# Side-chain changes at a nanobody–receptor interface

The target was the low affinity immunoglobulin epsilon Fc receptor-like protein of Entelurus aequoreus.

Target sequence: MFFSSLQANGKYIYQKGPETFKEAKDICINKFGANLVSIHNDLEHKEVLQVIRSNNGGAIVDTWIGLDDIIQEGSFVWSAGTPYVPSAFSSFAVKGNIKSKDYVYIGTGGMGCASKGSVQRPFVCA

Starting nanobody, numbered sequentially along the chain: QVQLVESGGGVVQAGGSLRLSCAASGSTSSFYVLAWYRQAPGNVRRLVAAINVARNSINYEDSVRGRFTISRDNAENTVSLQMNSLKPEDTAIYYCNVFYRSSSTGWWIDSWGQGTQVTVSS

Predicted complex (target, then binder):
């Protein structure tokens, strides 16, 4: 079942999907001329959470973002090519077991959660 | 609010052609992206082709490049997919998709059709 989605202010493109990480990234690039969203500070984190909530009745639903450690395990890099810097945030962190190369989704509490890329989720492009 | 109706699906032999059409009602000149997706049995849906109006670009999934052509008709407010040299692997439900800005709310909206079946027999 496919539904229309609402997307605030035009900075962020929410896509209900669901899609694997790779297909979500491909859609951001090829359909929208964007990439999976990069988040560099608390303001951007709140903006992304607002987009997710606005499209899900106020709830945070597990949502792919542009963060992974595929090149080097434990070293997360945003789709913009910038490193993940935990100290740039007061309210965002990557949680979960980081024993293998993983992809990151926004999950419980608005936190980053490590996951295998084959799981199908909604996603945000920017 | 835009509603989409697909047509043109059916059963065709391998090597044949079909033309899918998608009529958009509730007319808007603010379409940002017009696209076709497909979903094969047991798989997630995948982007097949997209016209990005804002970037003046057209993109295709690699497996259909050179065989499929996406086009739009502004006067009829339709988007079409010409599918040539069809293969059994092209068998899927094909969905029309538009991404546009609502003039009444200012929000971006992602609207979908109900789908049309394409079956390619060998």
């Amino acid at each position: 079942m496919f539904f229309s989605s609402l997307q605030a202010n035009g900075k962020y493109i929410y896509q209900k999907g669901p899609e694997t990480f790779k297909e979500a990234k491909d859609i951001c690039i090829n359909k929208f001329g964007a990439n999976l969203v990069s988040i560099h500070n608390d303001l951007e984190h709140k903006e992304v959470l607002q987009v997710i909530r606005s499209n899900n009745g106020g709830a945070i639903v597990d949502t792919w973002i542009g963060l992974d450690d595929i090149i080097q395990e434990g070293s997360f890099v945003w789709s913009a090519g910038t490193p993940y810097v935990p100290s740039a945030f007061s309210s965002f962190a990557v949680k979960g077991n980081i024993k293998s190369k993983d992809y990151v989704y926004i999950g419980t509490g608005g936190m980053g959660c490590a996951s295998k890329g084959s799981v199908q989720r909604p996603f945000v492009c920017a | 609010q835009v509603q989409l109706v697909e047509s043109g699906g059916g059963v065709v032999q391998a090597g044949g052609s079909l033309r899918l059409s998608c009529a958009a009602s509730g007319s808007t000149s603010s379409f940002y992206v017009l696209a076709w997706y497909r979903q094969a049995p047991g798989n997630v849906r995948r982007l097949v082709a997209a016209i990005n109006v804002a970037r003046n670009s057209i993109n295709y999934e690699d497996s259909v490049r050179g065989r499929f052509t996406i086009s739009r008709d502004n006067a009829e407010n339709t988007v079409s997919l010409q599918m040539n040299s069809l293969k059994p692997e092209d068998t899927a439900i094909y969905y029309c998709n538009v991404f546009y800005r609502s003039s009444s709310t200012g929000w971006w909206i992602d609207s979908w059709g109900q789908g049309t079946q394409v079956t390619v027999s060998s």

All structures and shifts in binding were computed, and none was measured.

## CDR2 and the neighbouring loops

Design 1 changed nanobody Asn59 to Arg in CDR2, where the asparagine had rested against target Asn30 and hydrogen-bonded to its backbone. With this change, predicted association deteriorated sharply, and the starting sequence remained the reference, meaning the best design so far. No reliable binding pose emerged, perhaps because the long arginine could not reproduce the short amide's bond.

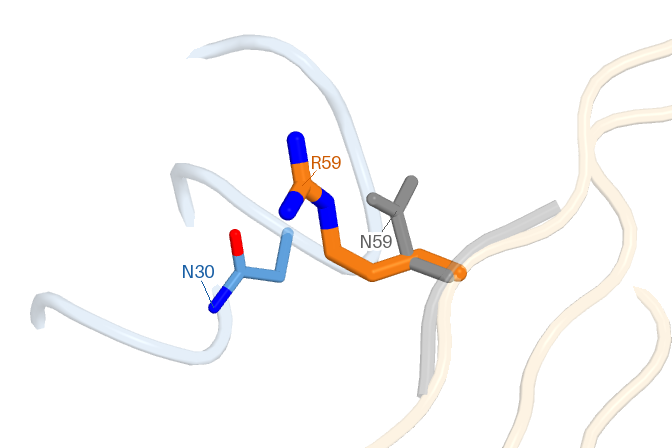
Asn59 to Arg, overlaid on the reference pose near target Asn30, with the old side chain gray, the new one orange and the target blue. Dashes in these pictures mark polar contacts in a single prediction; a bond that most other predictions lack is treated as absent in the text.

Design 2 changed Val33 to His in CDR1 and Arg55 to Met in CDR2. Val33 had packed against target Lys31 and Phe32, while Arg55 had hydrogen-bonded to the backbone of target Phe32 and Gly33. The pair greatly reduced modelled binding and was dropped. The pose was uncertain, but crowding by histidine or methionine's lack of a side-chain hydrogen-bond donor could have contributed.

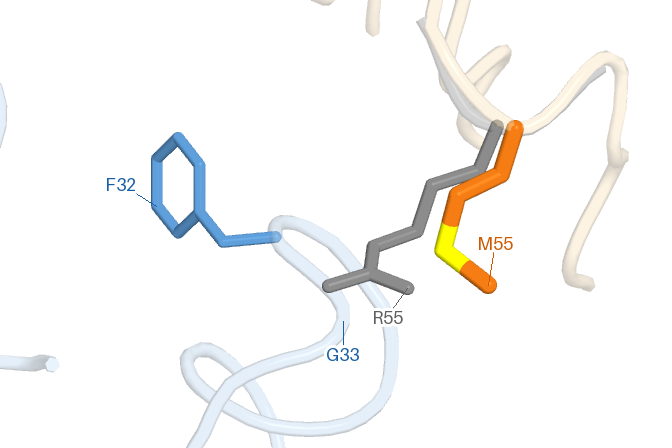
Arg55 to Met, overlaid on the reference pose near target Phe32 and Gly33.

Design 3 changed Ser57 to Thr in CDR2 and Arg101 to Gln in CDR3, two positions without steady target contacts. It was predicted to bind more tightly and became the reference. Neither new residue engaged the target consistently, and nanobody Trp108 lost its packing against target Gln7, so the contacts did not explain the gain.

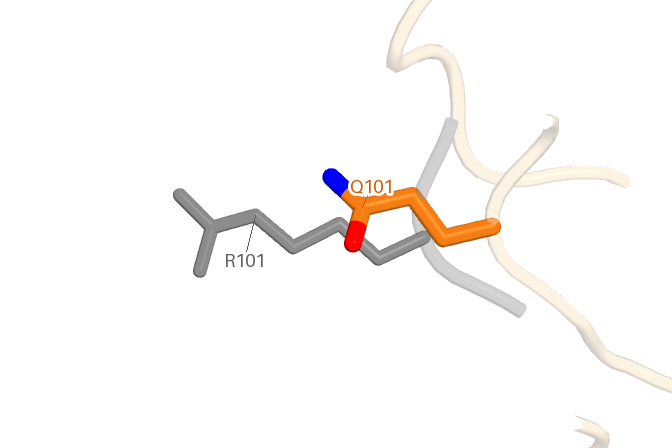
Arg101 to Gln, with no target residue close enough to draw.

## CDR3 and CDR2 around target Asn30 to Phe32

Design 4 changed Asn97 to Tyr and Trp108 to Phe, both in CDR3. Asn97 had hydrogen-bonded to target Lys31, and Trp108 had lain against target Leu6. The variant's computed grip was far looser, and the reference stood. It could not be placed confidently; tyrosine may have been too bulky beside the lysine, or phenylalanine may have covered too little surface.

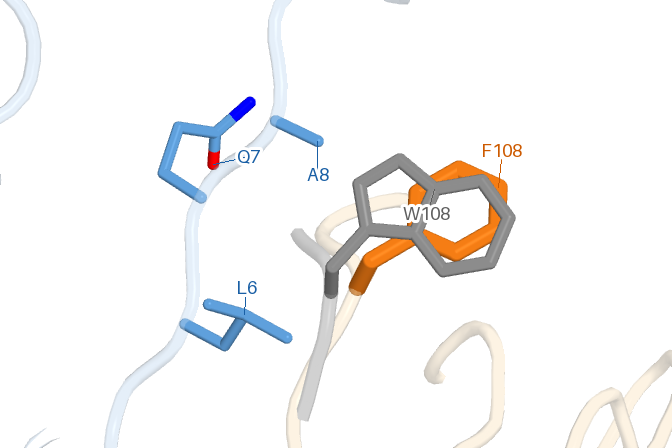
Trp108 to Phe, overlaid on the reference pose near target Leu6, Gln7 and Ala8.

Design 5 combined Asn59 to Arg with Phe99 to Ser in CDR3. Asn59 had bonded to the backbone of target Asn30, and Phe99 had packed against target Leu6, Ile13 and Phe32. With both changes, predicted association seemed to hold, and the reference was retained. Arg59 touched target Asn30 without the hydrogen bond, while Ser99 bonded to target Lys31 and contacted target Phe32. The pose shifted, adding a backbone hydrogen bond from nanobody Thr105 to target Asn9 and bringing nanobody Trp107 against target Asn9 and Val51. These gains may have offset a cost at position 59.

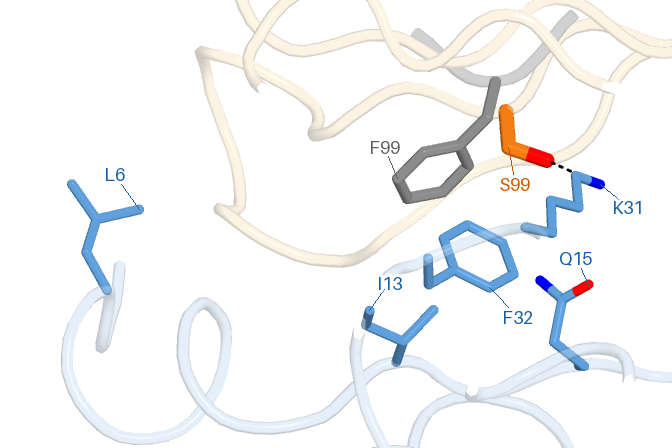
Phe99 to Ser, with target Leu6, Ile13, Gln15, Lys31 and Phe32.

Design 6 changed Phe99 to Trp and Asp110 to Glu in CDR3. Phe99 had occupied the same hydrophobic patch, while Asp110 had hydrogen-bonded to target Gln15 and formed a salt bridge with target Lys31. The changes cut predicted binding severely and were discarded. No dependable pose was found. Both preserved chemical character while adding size, which suggested limited room.

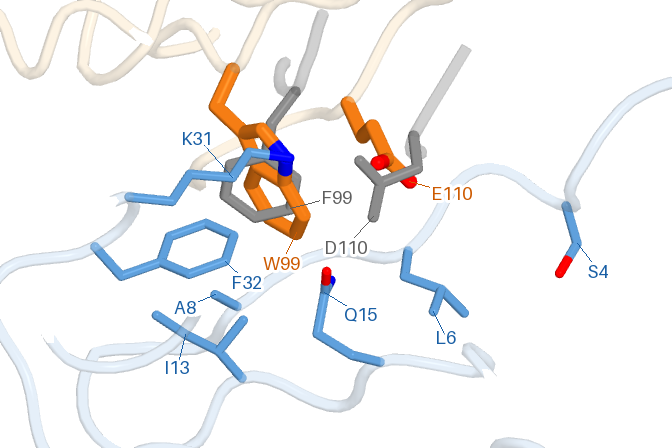
Phe99 to Trp and Asp110 to Glu, with target residues including Ile13, Gln15, Lys31 and Phe32.

Design 7 applied Asn59 to Arg alone to the current reference, again replacing the amide bonded to target Asn30. It was predicted to be far looser and was not kept. As in design 1, the pose was unresolved, suggesting that Ser99 had made the arginine tolerable in design 5.

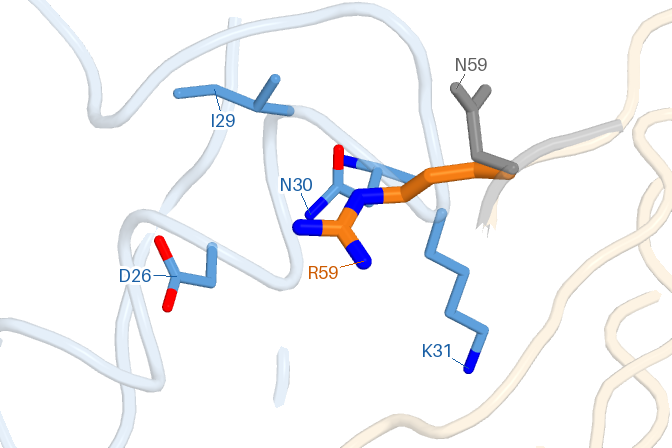
Asn59 to Arg, overlaid on the reference pose near target Asp26, Ile29, Asn30 and Lys31.

## The margins of CDR1 and CDR2

Design 8 changed nanobody Tyr32 to Glu and Val53 to Ile, neither of which had touched the target steadily. Its modelled grip was tighter than before, and both changes were carried forward in the new reference. The new side chains also lacked steady contacts, although nanobody Trp108 regained its packing against target Gln7. An indirect effect on the loops was possible, but neither change could be credited separately.

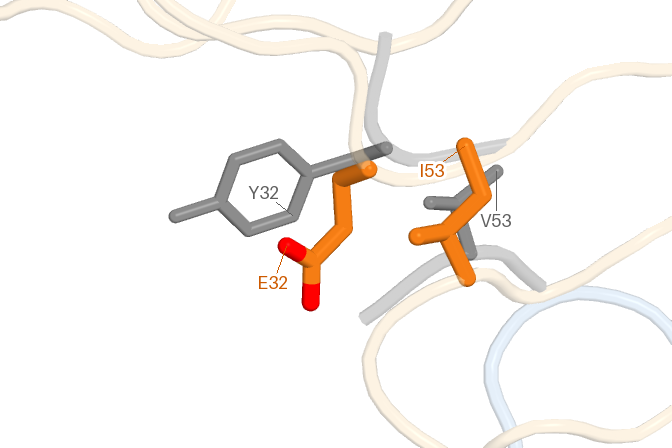
Tyr32 to Glu and Val53 to Ile, with no target residue close enough to draw.

## The surroundings of target Lys31

Design 9 changed Asn59 to Glu and Asn97 to Lys, replacing the hydrogen-bond partners of target Asn30 and Lys31, respectively. With these changes, computed association deteriorated greatly, and the reference stood. No pose was convincing. Lys97 may have repelled the target lysine, and glutamate could not donate a hydrogen bond as asparagine can.

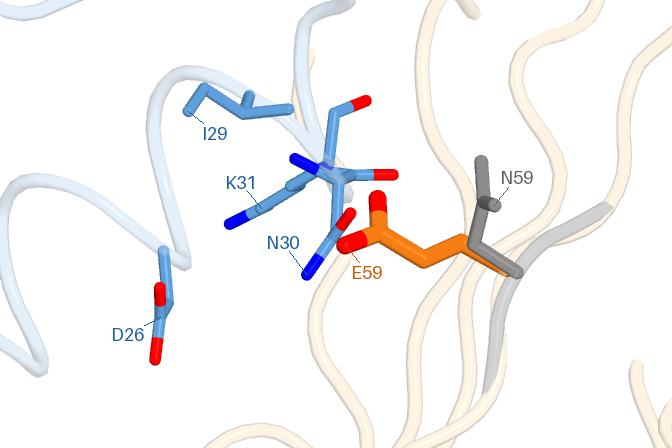
Asn59 to Glu, overlaid on the reference pose near target Asp26, Ile29, Asn30 and Lys31.

Design 10 changed Asn52 to Asp in CDR2 and Ser111 to Leu in CDR3. Asn52 had hydrogen-bonded to the backbone of target Lys31, whereas Ser111 had only grazed target Phe3. The pair strongly reduced predicted binding and was set aside. The pose was uncertain, but a carboxylate facing a backbone carbonyl offered one possible explanation.

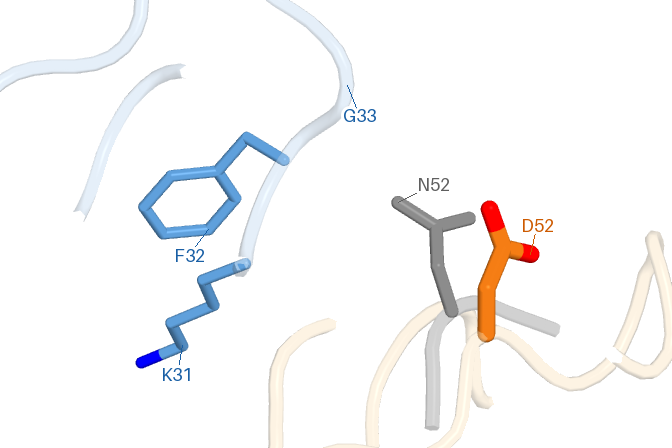
Asn52 to Asp, with target Lys31, Phe32 and Gly33.

Design 11 changed Arg55 to Thr and Asn97 to Asp. Arg55 had bonded to the backbone of target Phe32 and Gly33, and Asn97 to target Lys31. The design was predicted to be looser than the reference and was not adopted. Asp97 formed a salt bridge with target Lys31, but Thr55 made no steady contact. The new charge pair apparently did not make up for the lost backbone bonds.

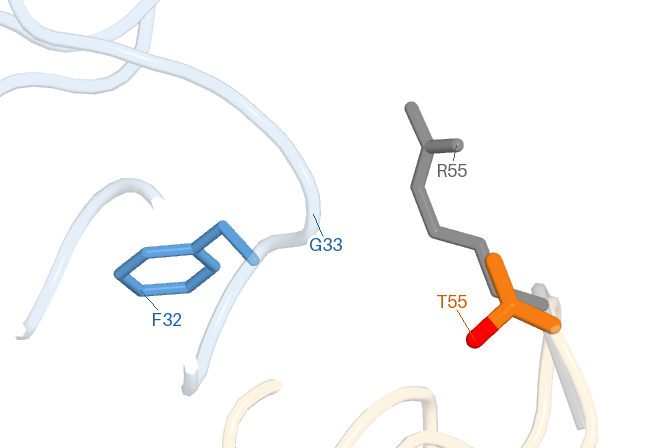
Arg55 to Thr, with target Phe32 and Gly33.

Design 12 changed Val33 to Phe and, in CDR2, Ala50 to Asn. Both original residues had packed against target Lys31, and Val33 also against target Phe32. The expected grip was far looser, so neither change was kept. The complex had no well-defined pose, plausibly because the larger side chains crowded the lysine.

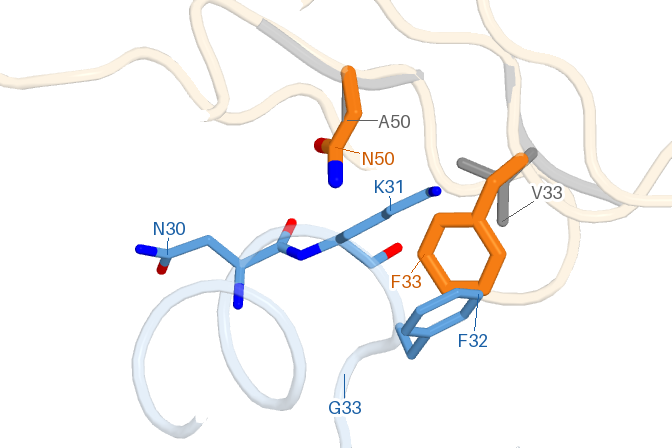
Val33 to Phe and Ala50 to Asn, overlaid on the reference pose near target Asn30, Lys31, Phe32 and Gly33.

## CDR3, CDR2 and the target surface from Leu6 to Phe32

Design 13 changed only Phe99 to Leu, replacing a ring that had rested on target Ile13 and Phe32. With leucine, predicted association deteriorated steeply, and the reference stayed. No trustworthy pose emerged. Hydrophobicity alone seemed insufficient here, and the branched side chain may have fitted poorly.

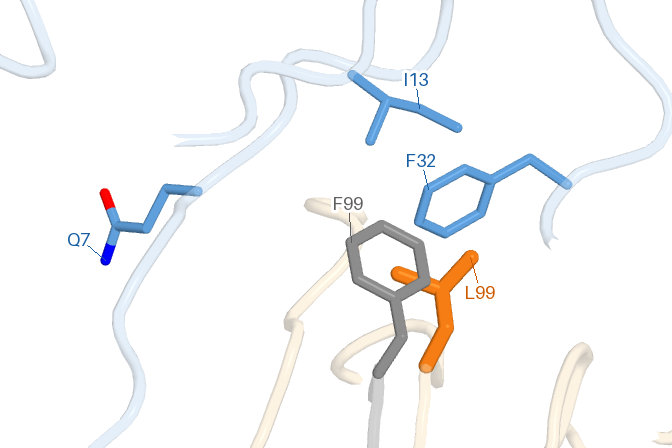
Phe99 to Leu, with target Gln7, Ile13 and Phe32.

Design 14 changed Asn52 to Tyr and, in CDR3, Trp107 to Val. Asn52 had bonded to the backbone of target Lys31, and Trp107 had contacted target Leu6. Together they greatly lowered modelled binding and were dropped. Without a reliable pose, the likely loss of the amide's bond could not be separated from the loss of aromatic surface.

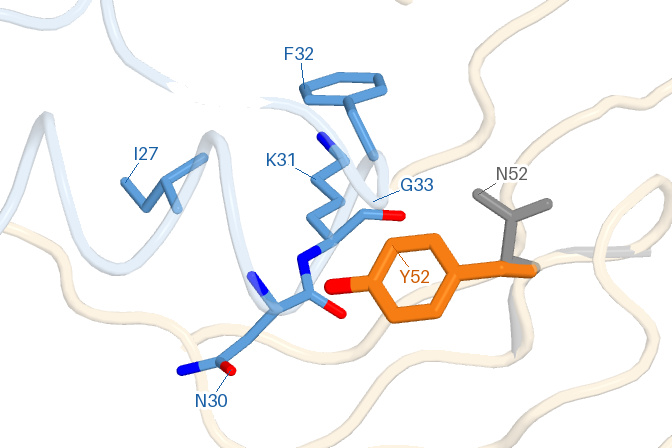
Asn52 to Tyr, overlaid on the reference pose near target Ile27, Asn30, Lys31, Phe32 and Gly33.

Design 15 changed Asn97 to Ile and Asp110 to Val. Both had been polar partners of target Lys31, and Asp110 had also bonded to target Gln15. It was predicted to be far looser than the reference, which was retained. The pose was unresolved; two hydrocarbon side chains would probably have left the lysine's charge poorly compensated.

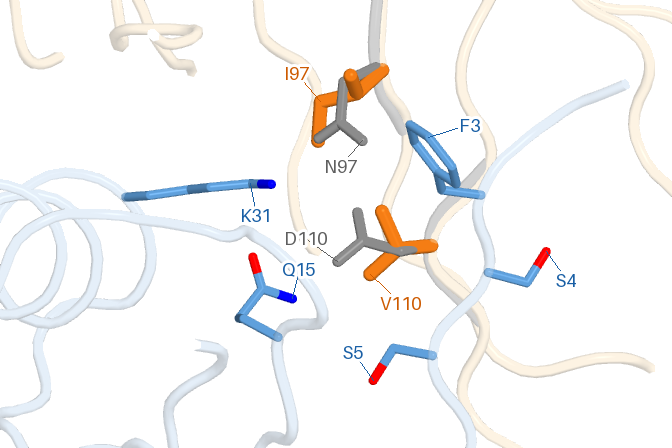
Asp110 to Val and Asn97 to Ile, overlaid on the reference pose near target residues including Gln15 and Lys31.

Design 16 changed Phe99 to Ser alone, removing the ring from target Ile13 and Phe32. Its computed grip was tighter than before, and it became the reference. Ser99 hydrogen-bonded to target Lys31 and still touched target Phe32. The pose shifted, as in design 5: nanobody Thr105 gained a backbone bond to target Asn9, nanobody Trp107 exchanged target Leu6 for target Asn9 and Val51, and nanobody Trp108 left target Gln7. Unlike leucine or tryptophan, the small polar serine may have both satisfied the lysine and let CDR3 resettle.

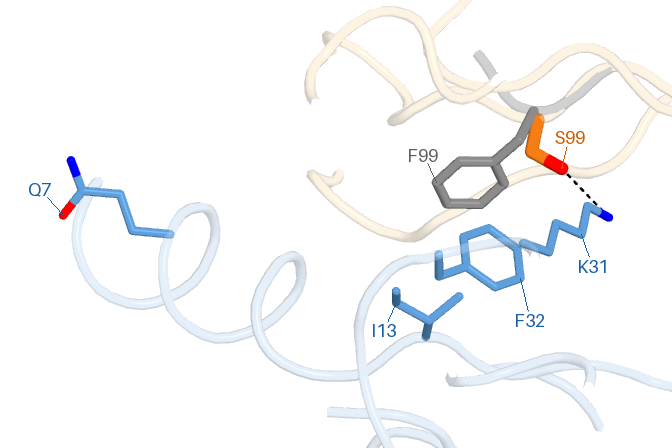
Phe99 to Ser, with target Gln7, Ile13, Lys31 and Phe32.

## The interface as a whole

Design 16 was the best overall and was predicted to bind far better than the starting nanobody. It carried Tyr32 to Glu, Val53 to Ile, Ser57 to Thr, Phe99 to Ser and Arg101 to Gln.

Final sequence: QVQLVESGGGVVQAGGSLRLSCAASGSTSSFEVLAWYRQAPGNVRRLVAAINIARNTINYEDSVRGRFTISRDNAENTVSLQMNSLKPEDTAIYYCNVSYQSSSTGWWIDSWGQGTQVTVSS

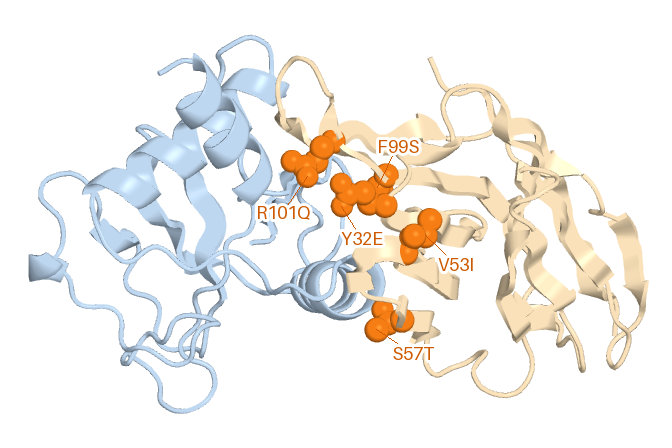
The final complex, with the target pale blue, the nanobody pale orange and the side chains that differ from the start as orange spheres.

The predictions favored a binder that enclosed target Lys31. Nanobody Tyr37, Asn97 and Ser99 supplied hydrogen bonds, Asp110 a salt bridge, and Val33, Leu47 and Ala50 aliphatic packing. The adjoining target backbone was best served by short amides at nanobody positions 52 and 59 and a long arginine at 55.

Further out, nanobody Trp107 covered target Asn9, Gln50, Val51 and Ser54, nanobody Trp108 lay against target Gly10, Ile13 and Phe32, and framework Arg46 formed a salt bridge with target Glu23.

The predictions disfavored designs that added bulk or positive charge around the target lysine, made its polar partners hydrophobic, or gave up CDR2's bonds to the target backbone, although most of that evidence came from paired changes. They favored preserving this network, placing a small polar residue at nanobody position 99, and exploring loop positions outside direct contact.